Antibody mutants against a MucR family regulator from Desulfovibrio

The binder covers a patch of the Desulfovibrio MucR family transcriptional regulator where strands, loops and a short helix meet, with a second helix at one edge. The structures and effects described here come from a model and, however plausible, have not been checked by experiment.

Target sequence: MDDYLKEALEIARAQAGVRVMTEDQIATFIQKLAQSIRSVAEGEVSFDGDSAELVEEARKSIKEKSVTCLECGKTFKILTKRHLAGHGLDMASYKEKWGLKKDVPLVCKSLQRERRRKMKDMRLWEKRRKAK

Starting antibody Fv: VH: EVQLQESGPSLVKPSQTLSLTCSVTGDSITSQGWSWIRKFPGNKLEYMGYITKDGSTSYHPSLKSRISITRDTSKNQHYLQLSSVTTEDTATYYCANIDLDYWGEGTLVTVSA VL: DIVLTQSPATLSVTPGDSVSLSCRASQSVDRLLHWYQQKSHESPRLLIKYADTLESGIPSRFSGSGSGTDFTLSINSVETEDFGMYFCQQLEEEPDTFGGGTKLEIK

A model of the two together, with the target as the first chain:
């Protein structure tokens, strides 16, 4: 067994105790991690590349038209408090578990933009009222 | 495919405890959270509360002193208990998953002397 | 608690008509509003999530719109299987609340 693959399997074993992953996600994670460990051992890539890849996978769960719950794979437009409560999580603990920043909205990108646009229009309307 | 079925008595006397069972097939009850909802005469729906996949509960504030949602993972069932019932608790009771995309058939419970 | 007011209470139509059902919230629920259909002697069925997102398996003649406090469920060319009760539900604030329902019936 490749020494790099053995190291990746040990890290995946530790992650399995913390995160729920599908079979395909586990296989992909192990393969990418073994390649990254090999690259670091050979001086090609820093260890920081592996952390960036895991954070990038969590960021990919928030897409243009959907948000995928990383606990169960179910898709939503807005990942609600009650859905996460069903997994024993709140918004903060879900984001911490999956490496998302506290200020990241669990809302699809198109709806995030729509909310920002609506808020900008409300501020412009309030400025007009104050100028009167 | 997830299926839910309510069971329990259809008639309960005032001041007694209403006890209902939700039997779940097609999935483990530890895979997600589960809810109880009731529909009063006149088509008023009330979200009663839920139990999480790890067994924690949350209840409607007006019911908190009288309601208990529990489960038995070995039987793949979850339960509703509502104590000190009055005629105002007469309703059709539904179990559902926490996202409310799967519902049981509902069971009418009449509270009458 | 957030009060959801549905109107009209009853809507009588002929198959083939197009209709709109209203749900108004007492305070903003953003897009956290779902629509359910309940036919006679059946349990509720989820139709629309997040004000406008059609649930898998629901016919495309159903659509939803709105955000904030004013929401609409539209049925384009009503079919005979569409008659029954329609409820809105908000998920912005616990406890979750439902509207009083609109009965869609044959004229």
């Amino acid at each position: 067994m490749d020494d790099y693959l053995k190291e990746a399997l040990e890290i995946a074993r530790a992650q399995a105790g913390v995160r729920v992953m599908t079979e395909d996600q586990i296989a992909t994670f192990i393969q990418k991690l073994a390649q990254s460990i090999r690259s670091v051992a050979e001086g090609e890539v820093s260890f920081d590349g592996d952390s960036a890849e895991l954070v990038e996978e969590a960021r990919k769960s928030i897409k243009e038209k959907s948000v995928t719950c990383l606990e169960c794979g179910k898709t939503f437009k807005i990942l609600t408090k009650r859905h996460l409560a069903g997994h024993g999580l709140d918004m903060a603990s879900y984001k911490e578990k999956w490496g998302l920043k506290k200020d990241v909205p669990l809302v699809c990108k198109s709806l995030q933009r729509e909310r920002r646009r609506k808020m900008k229009d409300m501020r412009l309307w309030e400025k007009r009222r104050k100028a009167k | 495919e997830v299926q839910l079925q309510e069971s329990g008595p259809s008639l309960v006397k005032p001041s007694q405890t209403l006890s209902l069972t939700c039997s779940v097939t097609g999935d483990s009850i530890t895979s997600q959270g589960w809810s109880w909802i009731r529909k009063f005469p006149g088509n008023k729906l009330e979200y009663m509360g839920y139990i999480t996949k790890d067994g924690s509960t949350s209840y409607h504030p007006s019911l908190k002193s009288r309601i208990s949602i529990t489960r038995d993972t070995s039987k793949n069932q979850h339960y509703l208990q509502l104590s000190s019932v009055t005629t105002e608790d007469t309703a059709t009771y539904y179990c559902a998953n926490i996202d409310l995309d799967y519902w049981g058939e509902g069971t009418l419970v009449t509270v009458s002397a | 608690d957030i009060v959801l007011t549905q109107s009209p209470a009853t809507l009588s139509v002929t198959p083939g008509d197009s209709v709109s059902l209203s749900c108004r919230a007492s305070q903003s629920v953003d897009r956290l509003l779902h629509w359910y259909q309940q036919k006679s002697h059946e349990s509720p069925r989820l139709l629309i999530k997040y004000a406008d997102t059609l649930e898998s398996g629901i016919p495309s003649r159903f659509s939803g719109s709105g955000s904030g406090t004013d929401f609409t469920l539209s049925i384009n060319s009503v079919e005979t299987e569409d008659f029954g009760m329609y409820f809105c539900q908000q998920l912005e604030e616990e406890p979750d609340t439902f509207g009083g329902g609109t009965k869609l019936e044959i004229k």

Most of the patch lies between target E71 and G88, and the second helix adds L111 and R115. Binder residues are marked HC (heavy chain) or LC (light chain), and unmarked residues belong to the target. Numbering is sequential along each chain. Each mutant is compared with the parent sequence, meaning the best design so far.

Problem: What does HC Y50I + HC T52N + LC L32Y, in CDR-H2 and CDR-L1, do to the starting design?

Solution: The predicted effect is strongly negative, and the model finds no reliable binding arrangement. In the parent sequence, HC Y50 lies against R82 and A85, HC T52 against A85 and G86, and LC L32 against I78. Losing one ring or crowding I78 with another could spoil the fit, but the three mutations cannot be separated.

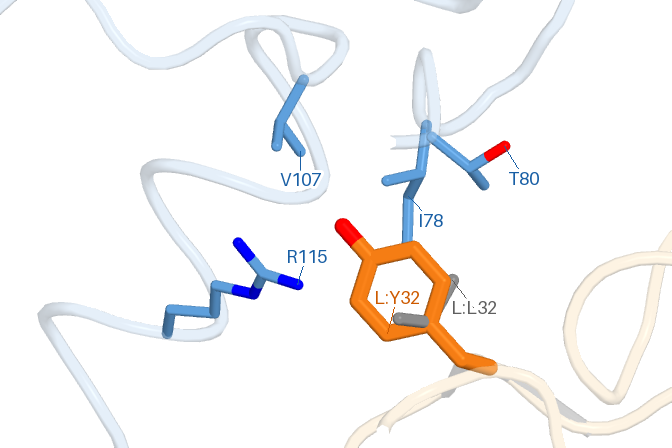
LC L32Y laid onto the parent pose near I78, T80, V107 and R115, with the old side chain gray, the new one orange and target residues blue. Throughout, dashed lines are the polar contacts of just the one model drawn; some don't hold up in repeat predictions, and the text doesn't count them.

Problem: How does LC R31E + LC Y50I, in CDR-L1 and CDR-L2, fare?

Solution: This mutant is superior by the score and becomes the parent sequence. LC R31 pairs with E114 but sits near the positive K77. Glutamate removes that like-charge encounter, still touches L111 and forms a salt bridge with R115. LC I50 keeps the tyrosine's contacts with K77 and I78, while giving up F76 and a hydrogen bond to the I78 backbone. Better charge matching is a plausible explanation, though neither mutation is tested alone.

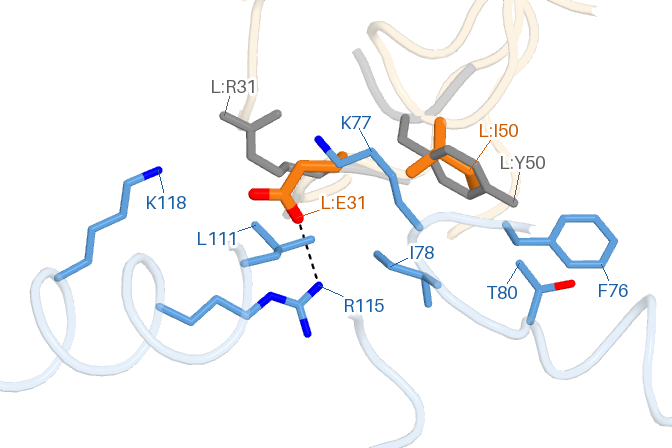
LC R31E + LC Y50I with F76, K77, I78, L111 and R115.

Problem: What follows from HC Q32S + HC T52W, in CDR-H1 and CDR-H2?

Solution: The calculation strongly disfavors the pair and yields no dependable pose. HC Q32 only grazes K74 and G86, whereas HC T52 rests on A85. Tryptophan may be too bulky so close to the short helix, although the serine could also contribute.

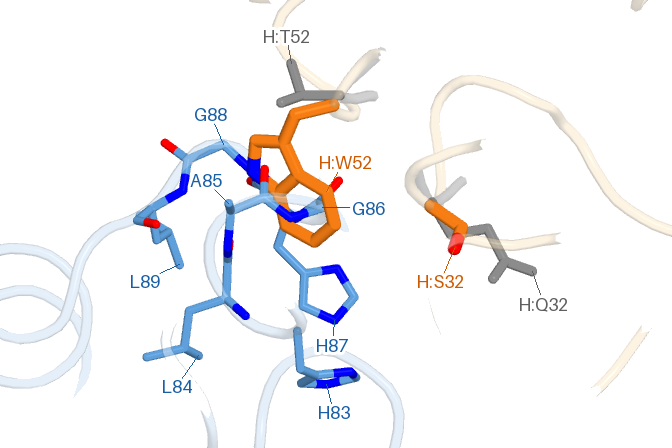
HC Q32S + HC T52W laid onto the parent pose, beside target residues H83 to L89.

Problem: How does HC D99M + LC L32F, in CDR-H3 and CDR-L1, compare?

Solution: It is far inferior by the score, and its placement on the target is uncertain. HC D99 makes a salt bridge with K74 and a hydrogen bond to H83, which methionine is ill equipped to replace. Phenylalanine again puts a ring where LC L32 meets I78. Either mutation could be responsible.

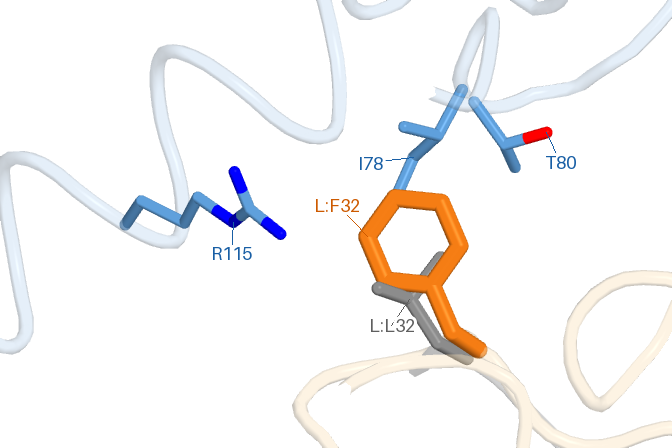
LC L32F laid onto the parent pose near I78, T80 and R115.

Problem: What is the effect of HC G33S + HC I98G, in CDR-H1 and CDR-H3?

Solution: The predicted effect is strongly negative, with no convincing complex. HC G33 forms a backbone-to-backbone hydrogen bond with G86, a close approach that an added side chain might obstruct. Glycine at HC 98 removes the side chain lying against R82 and G86 and may also loosen the loop.

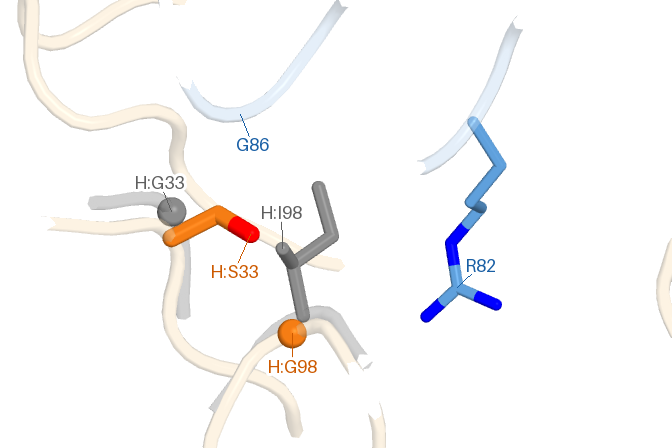
HC G33S + HC I98G with R82 and G86.

Problem: What happens with HC T52I + HC K53Q, adjacent in CDR-H2?

Solution: The mutant is heavily disfavored by the calculation. HC K53 has a salt bridge with E71 and a backbone hydrogen bond with G86. Glutamine loses both, still touches H87 and bonds to the G88 backbone instead. HC I52 contacts A85 and G86, but the binder shifts and framework residue HC Y47 leaves R82. The lost charge pair and the extra bulk are both possible causes.

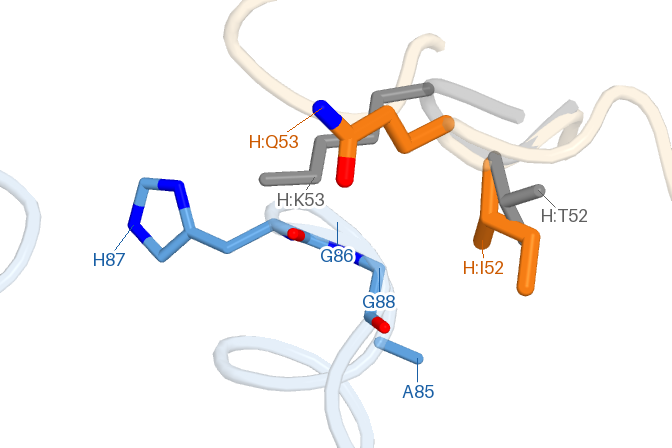
HC T52I + HC K53Q, with the old binder laid onto the new pose, near A85, G86, H87 and G88.

Problem: What does the single mutation LC L91E, in CDR-L3, do?

Solution: The calculation favors it, and it joins the parent sequence. Leucine has no consistent contact with the target. Glutamate reaches T80 and R82, accepting a hydrogen bond from the first and forming a salt bridge with the second. HC L100 also meets R82, while HC Y47 lets go of it. The gain belongs to this mutation, probably because a carboxylate suits these polar neighbors in this background.

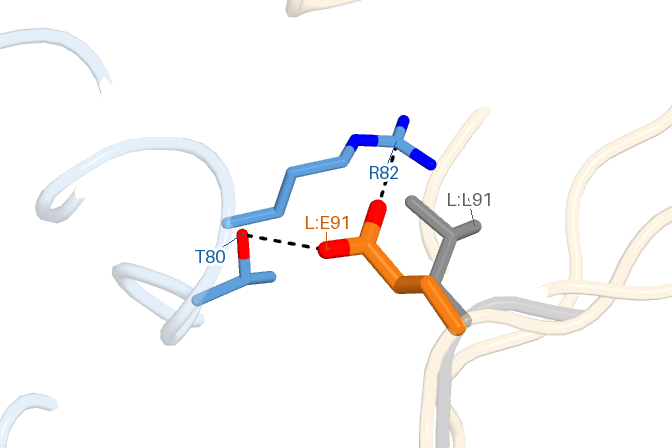
LC L91E with T80 and R82.

Problem: How does HC I98P + LC D52M + LC D96N, in CDR-H3, CDR-L2 and CDR-L3, fare?

Solution: This combination is inferior by the score. HC P98 retains a backbone hydrogen bond to R82 but no longer packs against it. LC M52 touches K77 without the aspartate's salt bridge, and LC N96 reduces the salt bridge with R82 to a hydrogen bond. New hydrogen bonds to R82 from LC Q89 and LC E91 apparently do not make up for the combined losses.

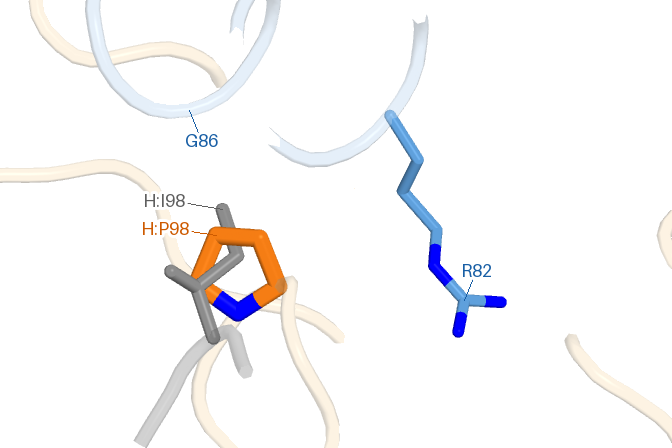
HC I98P with R82 and G86.

Problem: What comes of HC D101E, in CDR-H3?

Solution: The predicted effect is neutral, so the parent sequence stays. Both acids form a salt bridge with K74. The flexible lysine can presumably accommodate a partner one methylene longer.

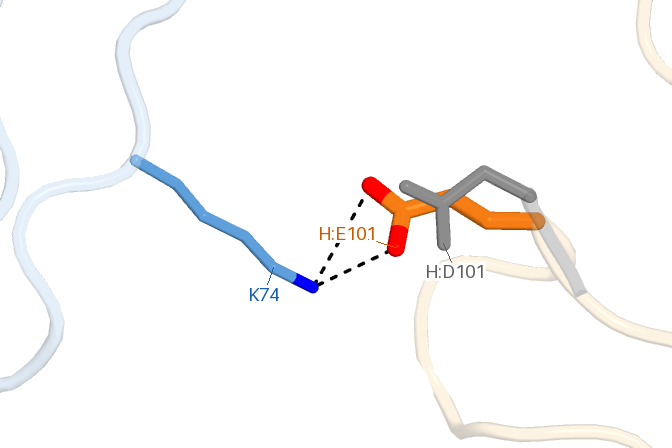
HC D101E with K74.

Problem: What is the effect of HC T52S + LC D52F + LC T53D, in CDR-H2 and CDR-L2?

Solution: The predicted effect is positive, and all three mutations are carried forward. HC S52 releases A85 and stays against G86. LC F52 exchanges the salt bridge with K77 for packing on K77 and L111. LC D53 settles against K77, which threonine only brushes, so an acid remains nearby. Elsewhere, HC K53 gains a hydrogen bond to H87 and the LC E92 backbone gains one to K81. The credit cannot be divided from this mutant.

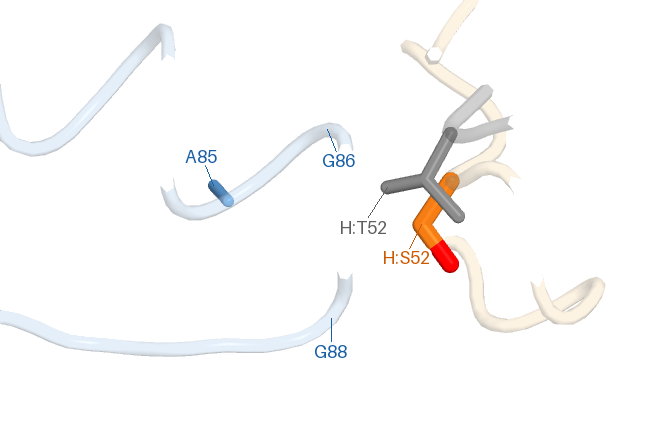
HC T52S with A85, G86 and G88.

Problem: What does HC N97G, at the base of CDR-H3, do?

Solution: The score is about level, and the mutation is not kept. Asparagine makes only a glancing contact with K74, and glycine has no regular target partner. This side chain seems to add little to the interface.

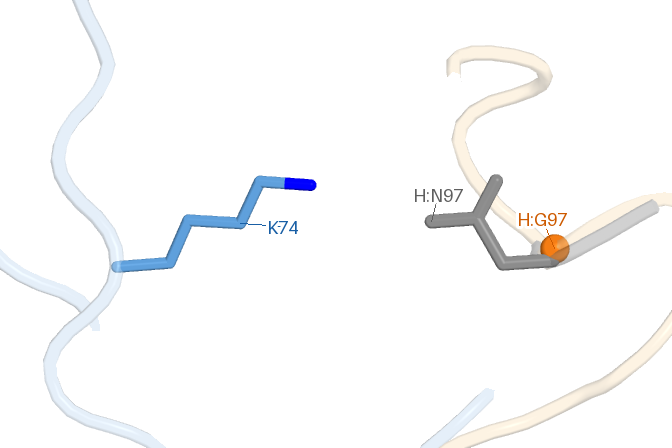
HC N97G with K74.

Problem: How does HC G33S + HC Y50N, in CDR-H1 and CDR-H2, compare?

Solution: The pair is strongly disfavored by the calculation, which cannot place the antibody with confidence. HC G33 now only skims G86, and HC Y50 rests on A85. Asparagine cannot supply the ring's broad surface, and serine may crowd the approach to G86. Both positions have appeared in poor mutants before, but never alone.

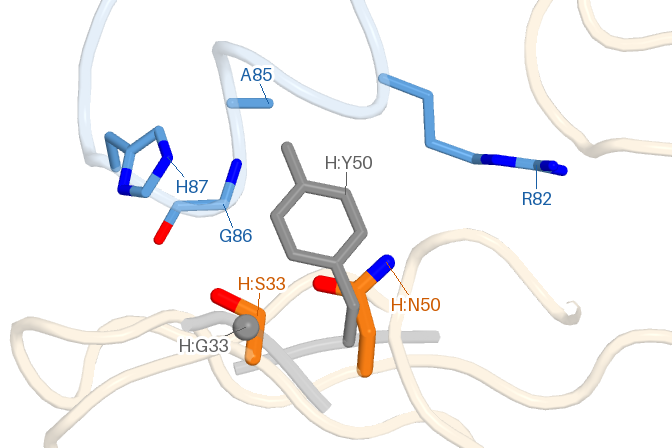
HC G33S + HC Y50N with R82, A85, G86 and H87.

Problem: What follows from HC S52A + LC E91L, in CDR-H2 and CDR-L3?

Solution: The calculation has no clear preference, and the parent sequence is retained. Alanine touches G86 just as serine does. LC L91 loses the hydrogen bond to T80 but still lies against it. In this parent, LC E91 already lacks its salt bridge with R82, which may explain why reversing an earlier gain costs so little. The alanine could also be offsetting a loss.

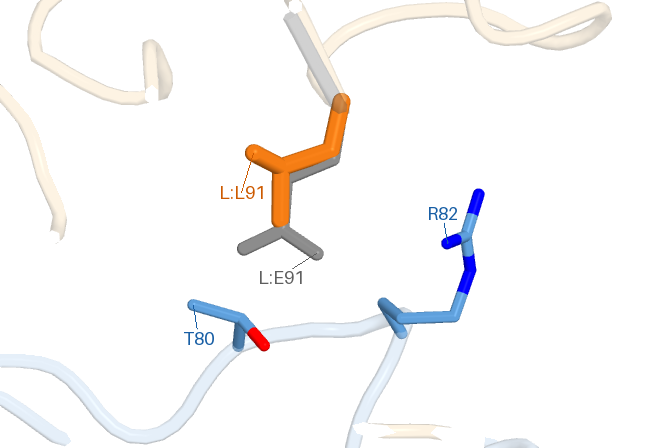
LC E91L with T80 and R82.

Problem: What happens with HC D27Y + HC Y50F + HC D99Y, one in each heavy-chain CDR?

Solution: The mutant is far inferior by the score. HC 27 has no lasting target contact with either residue, and HC F50 keeps A85 while adding R82. HC Y99 still hydrogen bonds to H83 but loses F76 and the salt bridge with K74. The salt bridges from HC D101 to K74 and from HC K53 to E71 also disappear. Disruption of this charged cluster is the likeliest explanation, though no mutation is isolated.

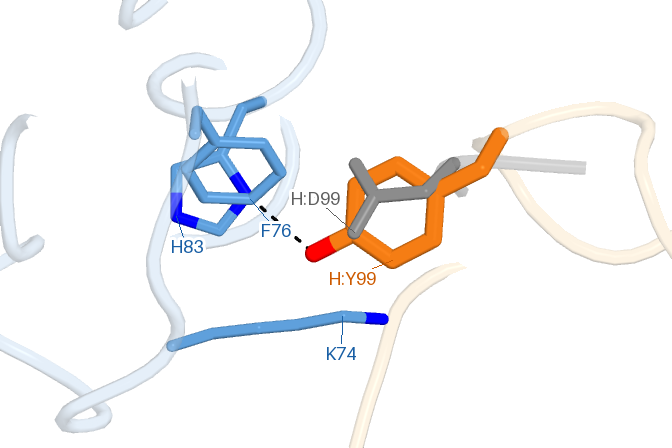
HC D99Y with K74, F76 and H83.

Problem: What is the effect of LC F52D + LC E94D, in CDR-L2 and CDR-L3?

Solution: The predicted effect is neutral, and neither mutation is adopted. LC D52 restores the salt bridge with K77 in place of the ring's packing on K77 and L111, while LC E31 regains L111. Either acid at LC 94 only grazes the target, glutamate at R82 and aspartate at K81. Charge pairing and packing appear roughly interchangeable at LC 52 in this background.

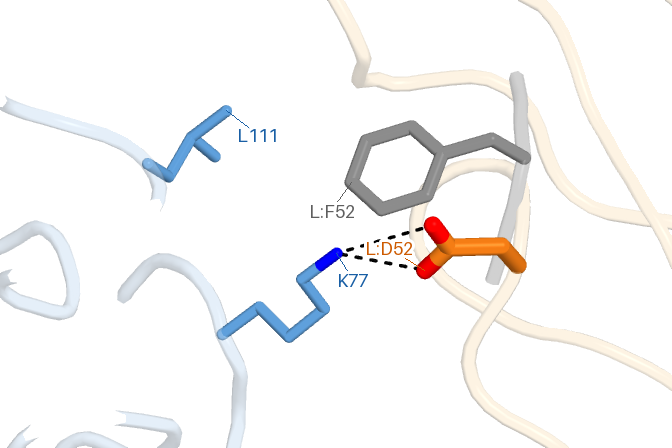
LC F52D with K77 and L111.

The best design overall carries HC T52S + LC R31E + LC Y50I + LC D52F + LC T53D + LC L91E. It is far superior to the starting design by the score, and its interface is predicted with confidence.

Final sequence: VH: EVQLQESGPSLVKPSQTLSLTCSVTGDSITSQGWSWIRKFPGNKLEYMGYISKDGSTSYHPSLKSRISITRDTSKNQHYLQLSSVTTEDTATYYCANIDLDYWGEGTLVTVSA VL: DIVLTQSPATLSVTPGDSVSLSCRASQSVDELLHWYQQKSHESPRLLIKIAFDLESGIPSRFSGSGSGTDFTLSINSVETEDFGMYFCQQEEEEPDTFGGGTKLEIK

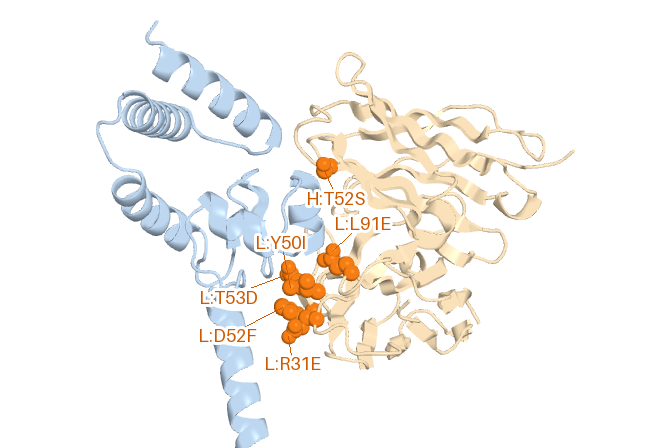
The whole final complex, with the target pale blue, the binder pale orange and side chains that differ from the start as orange spheres.

The predictions favor a binder that meets this largely basic surface with acids: HC D99 and an aspartate or glutamate at HC 101 for K74, LC D96 for R82, and LC E31 for R115. HC D99 also bonds to H83. The acidic E71 calls for the opposite charge, supplied by HC K53. Glutamate at LC 91, beside T80, helps in one background but looks dispensable in a later one.

Around A85 and G86, the predictions favor a close fit, with glycine at HC 33, a small residue such as serine or alanine at HC 52, and packing from HC Y50 and HC I98. Isoleucine at LC 50 suits I78, while LC 52 accepts either an aromatic or an acidic partner for K77.

The changes to avoid are larger residues at HC 33 or HC 52, rings at LC 32, loss of side-chain packing at HC 50 or HC 98, and removal of the charges at HC 53, HC 99 or LC 96. Each appears only in combination with other mutations, so these cautions are inferences from the predicted patterns.